# Reviewing an antibody Fv against a DUF1653 domain-containing protein

The target was a bacterial DUF1653 domain-containing protein: MENRIFHPGDIVRHFKRERLTEGEKRTNRYLYQIVGPAVHSETREPLMVYQALYGDFGLYVRPYAMFCSEVDHKKYPDVKQKYRFEKV

The starting Fv, numbered sequentially along each chain, was: VH: EVQLVQSGAEVKKPGSSVKVSCKASGGSFSDHLISWVRQAPGQGLEWMGVILPLWSATNYAQKFQGRVTITADESTSTAYMELSSLRSEDTAVYYCARPDDPYDPDDALDYWGQGTLVTVSS VL: NFMLTQPHSVSESPGKTVTISCTRSSGSIESGAVQWYQQRPGSAPTTVIYDGAYRPSGVPDRFSGSIDSSSNSASLTISGLKTEDEADYYCQSLDESTSHLVFGGGTKLTVL

In silico complex, binder last:
């Protein structure tokens, strides 16, 4: 798995953005801003915190390794994006 | 192959509690969301809640908040759903289900247990 | 949470095509992936479409899914209907604001 570095403020796209209509692609749908890496205070697991740039601008977190992981192209064969999240 | 095997049917009286188990095999356990979904006779599917076993993190449907408790035991790869203060309307088949991908709440529920009939009658 | 509305029942003859709709009551249908499940009597549900249009391995290509942003709906289309397609069908999506799963009310497909 390639090591990719994300900085606070970086804009990333989720792979599902590829499937948006032309109208939706003019919006920020499936775009996120990196807040930064975090550590779960009890378990010490590394996490990534990011914020949606659409909808209600929600804050999200997931395990850092899962954030950095590749698209499962067997499940999503039409997707060209290699990683689940890529910098814009 | 991932399999989810649930505990057997139960008959309960109103006001009591039921605890249904869901044993997973054929894959990793702690990093997959386990949902509980019920289906009353002749009715549709109703999501009750979910657990991520790694963090013991739960999220419950509003309807069941305060009555449902979902837990997991990593050592036995088993999730549990306990529903308290049972009423006749809680008569249903209870399913556990999980997605194929870890940590992703937006994925389909690809693996389902066989279902556990819980009958609540006086 | 929003609601996902499906017709209560649909019916069609073998060999024909049926479309089952799934309309989201508030917020965009594109806010979360839309899944479709088939449930035969006495059995647990099985996935026939995930993420709007993808088929799991083993699901015939006569099953297809689509999203229509203008009507805020998803559709499951089954062409070349077979008697074995007679089942209940459910759509499902994630409510992004609560992280709750929402199921549609279900559609009984009868093949006559």
């Amino acid at each position: 798995m390639e090591n990719r570095i994300f900085h606070p403020g970086d804009i990333v796209r989720h792979f599902k953005r590829e499937r948006l209509t032309e109208g939706e692609k003019r919006t920020n749908r499936y775009l996120y801003q990196i807040v930064g890496p975090a550590v779960h205070s009890e378990t010490r697991e590394p996490l990534m915190v990011y914020q949606a740039l659409y909808g209600d601008f929600g804050l999200y977190v997931r395990p850092y390794a899962m954030f950095c992981s590749e698209v499962d192209h067997k499940k999503y064969p039409d997707v060209k994006q290699k990683y689940r999240f890529e910098k814009v | 192959e991932v399999q989810l095997v649930q505990s057997g049917a139960e008959v309960k009286k109103p006001g009591s509690s039921v605890k249904v188990s869901c044993k997973a095999s054929g894959g990793s356990f702690s990093d997959h969301l386990i949902s509980w979904v019920r289906q009353a006779p002749g009715q549709g599917l109703e999501w009750m809640g979910v657990i991520l076993p790694l963090w013991s993190a739960t999220n419950y449907a509003q309807k069941f908040q305060g009555r449902v408790t979902i837990t997991a035991d990593e050592s036995t790869s088993t999730a549990y759903m306990e529903l308290s203060s049972l009423r006749s309307e809680d008569t249903a088949v209870y399913y556990c289900a999980r997605p194929d991908d870890p940590y992703d709440p937006d994925d389909a529920l690809d693996y389902w247990g066989q279902g556990t009939l819980v009958t609540v009658s006086s | 949470n929003f609601m996902l509305t499906q017709p209560h029942s649909v019916s069609e003859s073998p060999g024909k095509t049926v479309t089952i709709s799934c309309t989201r009551s508030s917020g965009s249908i594109e806010s979360g992936a839309v899944q479709w499940y088939q449930q035969r009597p006495g059995s647990a549900p099985t996935t026939v479409i995930y993420d709007g249009a993808y088929r799991p391995s083993g699901v015939p290509d006569r099953f297809s899914g689509s999203i229509d942003s203008s009507s805020n709906s998803a559709s499951l289309t089954i062409s070349g209907l077979k008697t074995e397609d007679e089942a209940d069908y459910y759509c499902q999506s994630l409510d992004e604001s609560t992280s709750h799963l929402v199921f549609g009310g279900g559609t009984k497909l009868t093949v006559l």

All structures were generated by a model, and their effects on binding were predicted rather than measured.

## VL S31→G and G52→A

VL S31, in CDR-L1, made a backbone hydrogen bond with target R29, while VL G52, in CDR-L2, had no stable contact. With both mutations, computed binding was essentially unchanged, and the parent sequence was kept. G31 only grazed R29 and A52 found no partner, suggesting that neither position contributed much at this stage.

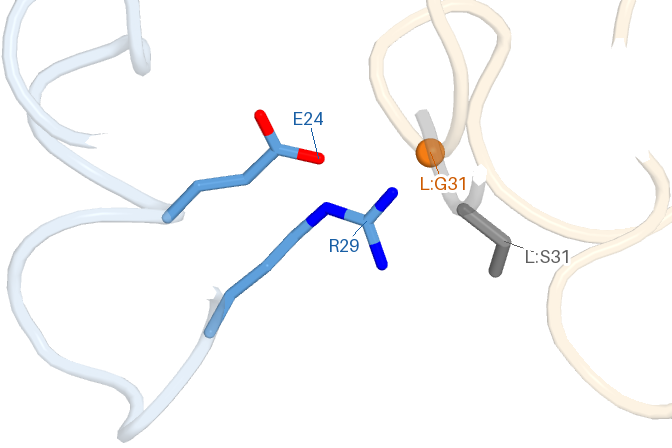
VL S31→G, with the old side chain in gray, the new residue in orange and target E24 and R29 in blue. Throughout, dashed lines are the polar contacts of just the one model drawn; the text goes by what most predictions agree on, which may be fewer bonds.

## VH Y103→L

The ring of VH Y103, in CDR-H3, rested on target P63 and M66. Leucine left predicted affinity about level and was not adopted. It lay against target R62, M66 and F85, while VH P102 gained a backbone hydrogen bond with R62 and VH D106 a salt bridge to target R29. Another bulky side chain could apparently stand in for the ring.

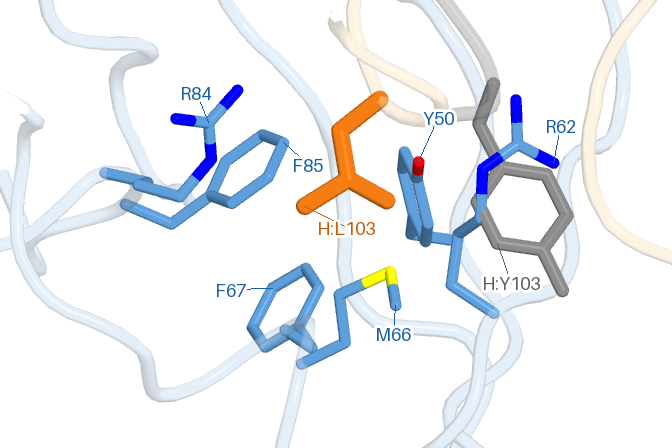
VH Y103→L near target R62, M66 and F85, with the old binder overlaid on the new pose.

## VL Y50→V

Framework residue VL Y50 hydrogen-bonded to the backbone of target K75 and lay against K75 and Y76. The valine variant was predicted to bind worse and was dropped. It could not be placed reliably, so its contacts were unknown, though valine is short and lacks a side-chain group for hydrogen bonding.

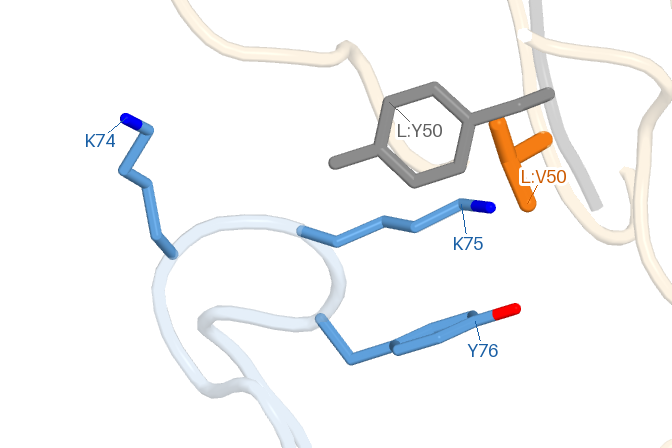
VL Y50→V beside target K74, K75 and Y76.

## VH D104→E with VL E30→F and G32→D

VH D104, in CDR-H3, formed a salt bridge with target R84. In CDR-L1, VL E30 sat against the like-charged target E24 and made a backbone hydrogen bond with target R29, which VL G32 only brushed. Computed binding went up sharply, and this variant became the parent sequence.

E104 bridged target R62 and R84 and hydrogen-bonded to H14. F30 lay across target E24 and R29, and D32 hydrogen-bonded to target Y30. VH D107 also paired with target K16, and VL S31 bonded to E24. Longer reach, relief of repulsion and new polar contacts could all have helped, but their shares could not be separated.

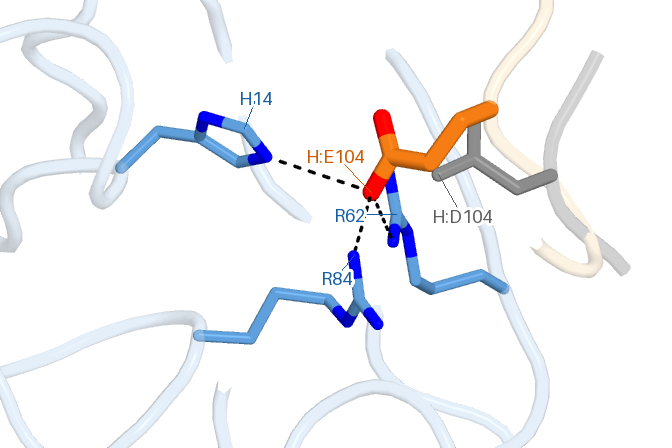
VH D104→E with target H14, R62 and R84.

## VH D101→N with VL F30→V and Y54→A

VH D101, in CDR-H3, paired with target R84 but lay near the acidic D72. VL F30 contacted target E24 and R29, and VL Y54, in CDR-L2, hydrogen-bonded to target R19 and D78 and touched Y76. The modelled interaction got much weaker, and the mutations were discarded. No dependable pose emerged. Shrinking both aromatic residues may have cost packing, but no single mutation could be blamed.

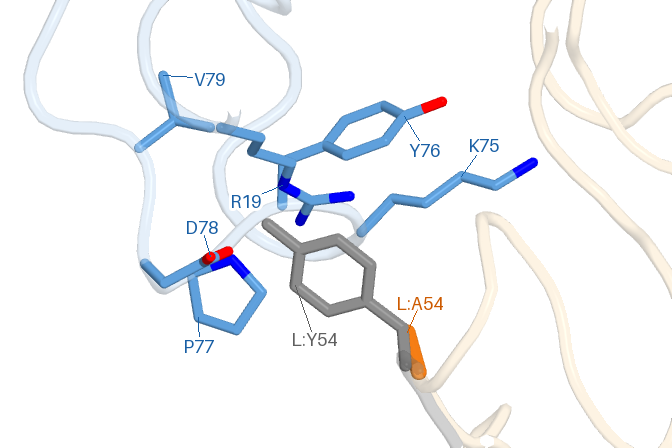
VL Y54→A among target R19, Y76, P77 and D78.

## VL Y50→Q

VL Y50 still leaned on target K75 and bonded to its backbone. Predicted affinity was higher with glutamine, which was carried forward. Q50 hydrogen-bonded to target R19 in a shifted pose. VH D100 now engaged target K75 and VH D101 bonded to target Y76, although VH W55 lost contacts with target E45, L47 and V61. Glutamine may have allowed this rearrangement by being slimmer than tyrosine while keeping the polar reach that valine lacked.

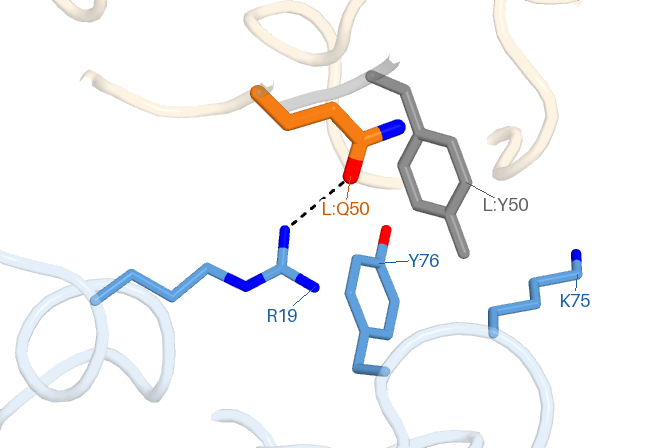
VL Y50→Q with target R19, K75 and Y76.

## VH D101→Q

VH D101 had a hydrogen bond to target Y76 and a salt bridge to target R84. The glutamine variant was predicted to bind better and became the parent sequence. Q101 hydrogen-bonded to target D72 and R84 and nestled against K75 and Y76, while VH Y103 gained packing with target R62 and P63. A neutral amide, able to donate and accept hydrogen bonds, probably suited a site bordered by both charges.

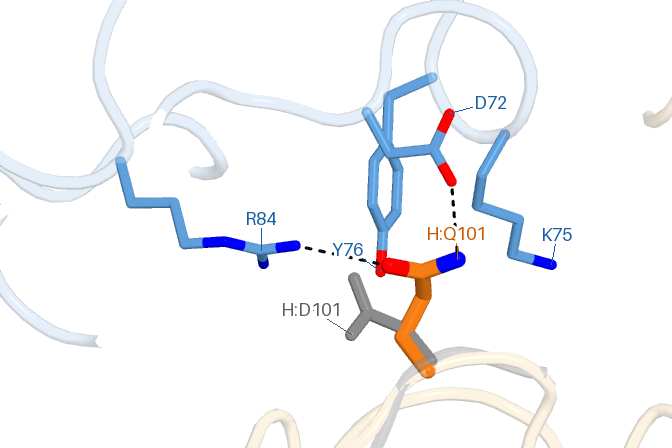
VH D101→Q among target D72, K75, Y76 and R84.

## VH D100→W and Q101→E

In CDR-H3, VH D100 touched target K75 close to the acidic D72, and VH Q101 bonded to target D72 and R84. Computed binding went down, so neither mutation was kept. W100 hydrogen-bonded to D72 and stayed against K75. E101 formed a salt bridge with R84 but put a negative charge beside D72. That repulsion was a plausible cause, although the tryptophan's effect was not isolated.

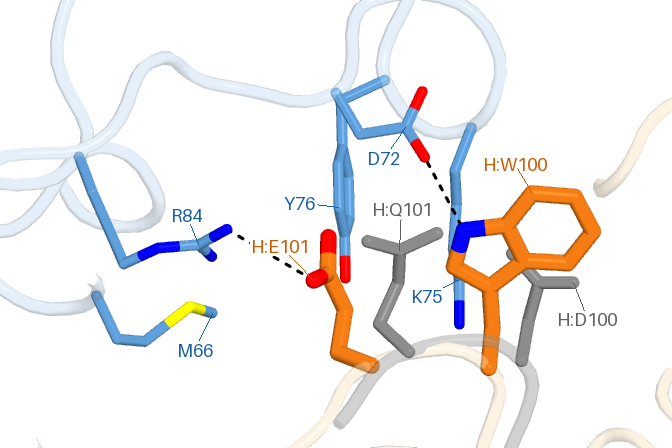
VH D100→W and Q101→E near target D72, K75, Y76 and R84.

## VH E104→D with VL D51→S and E96→D

VH E104 engaged target H14, F15, R62 and R84. VL D51, in CDR-L2, formed salt bridges with target K16 and R19, and VL E96, in CDR-L3, hydrogen-bonded to target Y60. Predicted affinity was far lower, and the parent sequence stood. The resulting pose was too uncertain to interpret, but shortening or removing these acids may have disrupted their polar contacts.

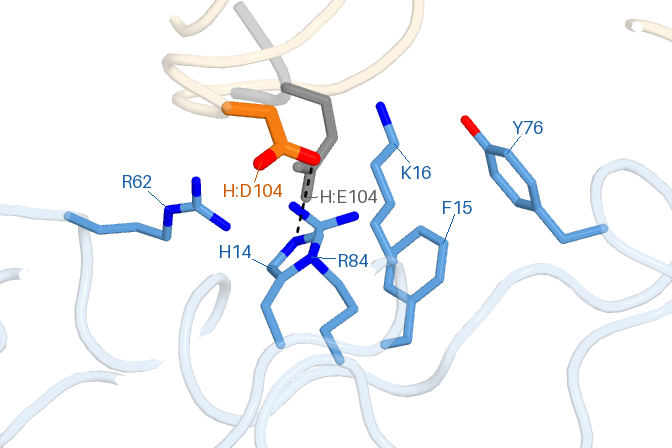
VH E104→D with target H14, F15, R62 and R84.

## VH Y103→S

VH Y103 covered target R62, P63 and M66 and made a backbone hydrogen bond with R62. Serine weakened the modelled interaction and was rejected. It made only glancing contacts, and VH Q101 lost its packing against target D72 and K75. Since leucine had been tolerated earlier, this position seemed to need bulk more than aromaticity.

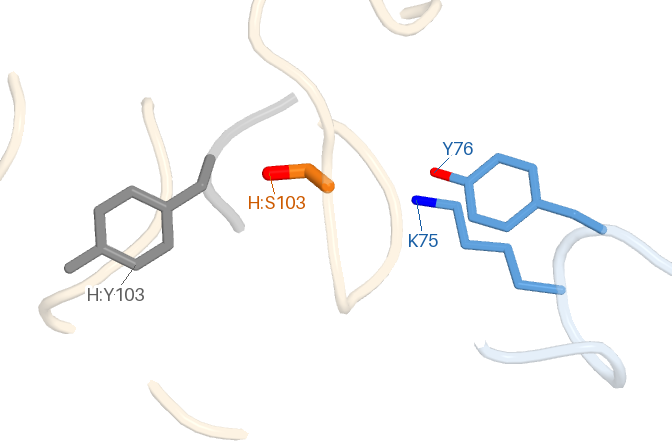
VH Y103→S near target K75 and Y76, with the old binder overlaid on the new pose.

## VL Q50→Y

This mutation restored tyrosine where VL Q50 hydrogen-bonded to target R19. Computed binding fell steeply, and glutamine stayed. Y50 recovered its original contacts with target K75 and Y76, but VH D100 and Q101 lost their packing on those residues, respectively. The ring may have competed with CDR-H3 for the same surface.

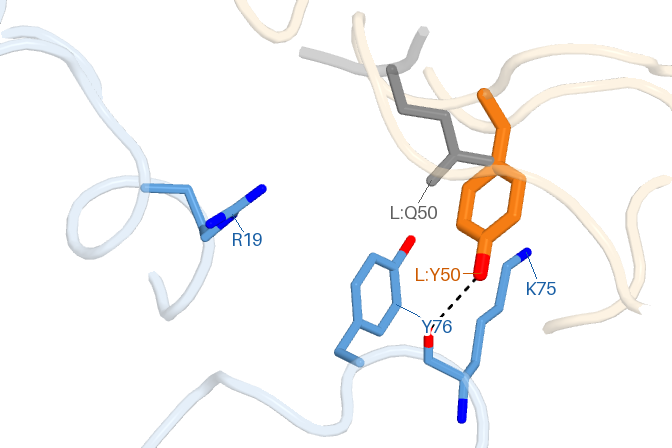
VL Q50→Y beside target R19, K75 and Y76.

## VH D110→L

VH D110, near the end of CDR-H3, formed a salt bridge with target K75. The leucine variant was predicted to bind much worse and was set aside. L110 had no lasting contact, and VH Q101 lost its hold on target D72 and K75. VH D100 paired with K75 instead, so the position of the acid, and not just its presence nearby, probably mattered.

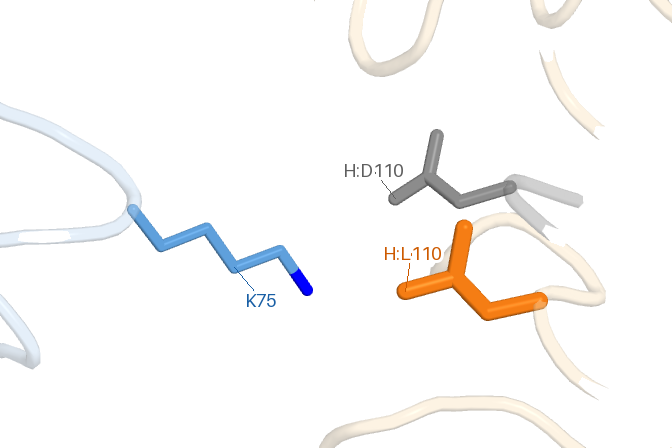
VH D110→L with target K75.

## VL D51→W

VL D51 sat against target K16 and R19, pairing with both charges. With tryptophan, predicted affinity was lower, and the aspartate was retained. W51 spread over target F15, K16, R19, Y76 and V79 but could form no salt bridges, and VL F30 and E96 lost hydrogen bonds elsewhere. Broader packing apparently did not make up for the lost charge pairing.

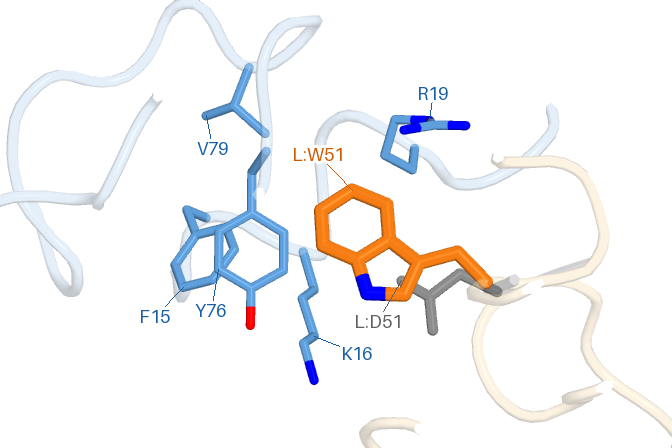
VL D51→W among target F15, K16, R19, Y76 and V79.

## VH D31→Y and VL A33→L

VH D31, in CDR-H1, had no consistent contact, and VL A33, in CDR-L1, only skimmed target R29 and Y30. The modelled interaction got stronger, and both mutations entered the parent sequence. Y31 settled on target P63 and M66, whereas L33 hardly reached R29. VH W55 regained contacts with target E45 and P63, and VH P102 gained a backbone hydrogen bond with target R84 as VH Q101 lost its bond there. Covering the nonpolar patch with tyrosine was the likelier explanation, but neither mutation was tested alone.

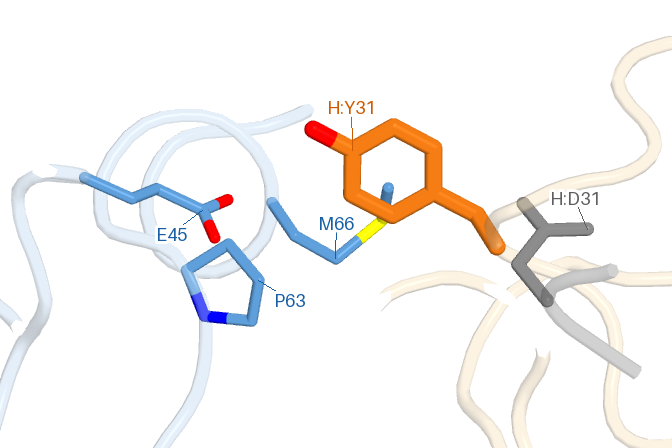
VH D31→Y near target E45, P63 and M66.

## VL D32→G and Q50→Y

VL D32 formed a salt bridge with target R29, hydrogen-bonded to target Y30 and touched L20, despite lying near the acidic E24. VL Q50 now bonded to target K75. Reverting both sent computed binding far down, and the variant was dropped. G32 scarcely met R29, VL F30 lost its packing there, and VL S31 lost its bonds to E24. Y50 returned to target K75 and Y76. A loosened CDR-L1 may have contributed, but Q50→Y alone had already caused a large predicted loss.

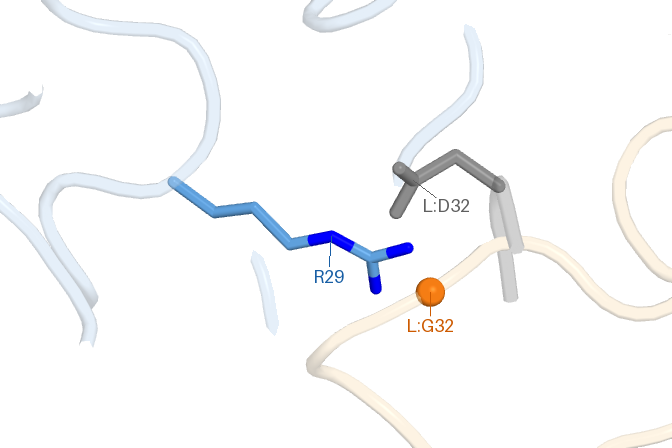
VL D32→G beside target R29, with the old binder overlaid on the new pose.

## The final design and what the predictions favored

The best design carried VH D31→Y, D101→Q and D104→E with VL E30→F, G32→D, A33→L and Y50→Q. It was predicted to bind far better than the start, with a confidently modelled interface.

Its sequence was: VH: EVQLVQSGAEVKKPGSSVKVSCKASGGSFSYHLISWVRQAPGQGLEWMGVILPLWSATNYAQKFQGRVTITADESTSTAYMELSSLRSEDTAVYYCARPDQPYEPDDALDYWGQGTLVTVSS VL: NFMLTQPHSVSESPGKTVTISCTRSSGSIFSDLVQWYQQRPGSAPTTVIQDGAYRPSGVPDRFSGSIDSSSNSASLTISGLKTEDEADYYCQSLDESTSHLVFGGGTKLTVL

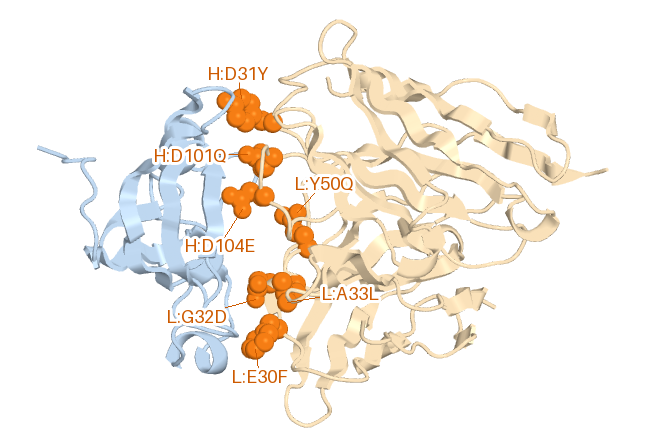
The final complex, with the target in pale blue, the binder in pale orange and side chains that differ from the start as orange spheres.

The predictions favored well-placed acids facing the target's basic residues. Single mutations supported VH D110 against target K75 and VL D51 against target K16 and R19. VH E104, reaching target R62 and R84, and VL D32, beside target R29 and Y30, were supported only in combinations. VH D106 and D107 paired with target K16 but were never varied.

Around target P63 and M66, the models favored bulky side chains: tyrosine or leucine at VH 103 and probably tyrosine at VH 31, alongside the untested VH W55. Glutamine was preferred at VH 101, near target D72, and at VL 50, where a slender polar residue seemed to leave room for CDR-H3. VL F30 and Y54 supplied aromatic packing, though their individual value remained unresolved.

The predictions argued against tyrosine or valine at VL 50, serine at VH 103, hydrophobic replacements for VH D110 or VL D51 and, less certainly, acids at VH 101 or VL 30, where they faced the target's own negative charges.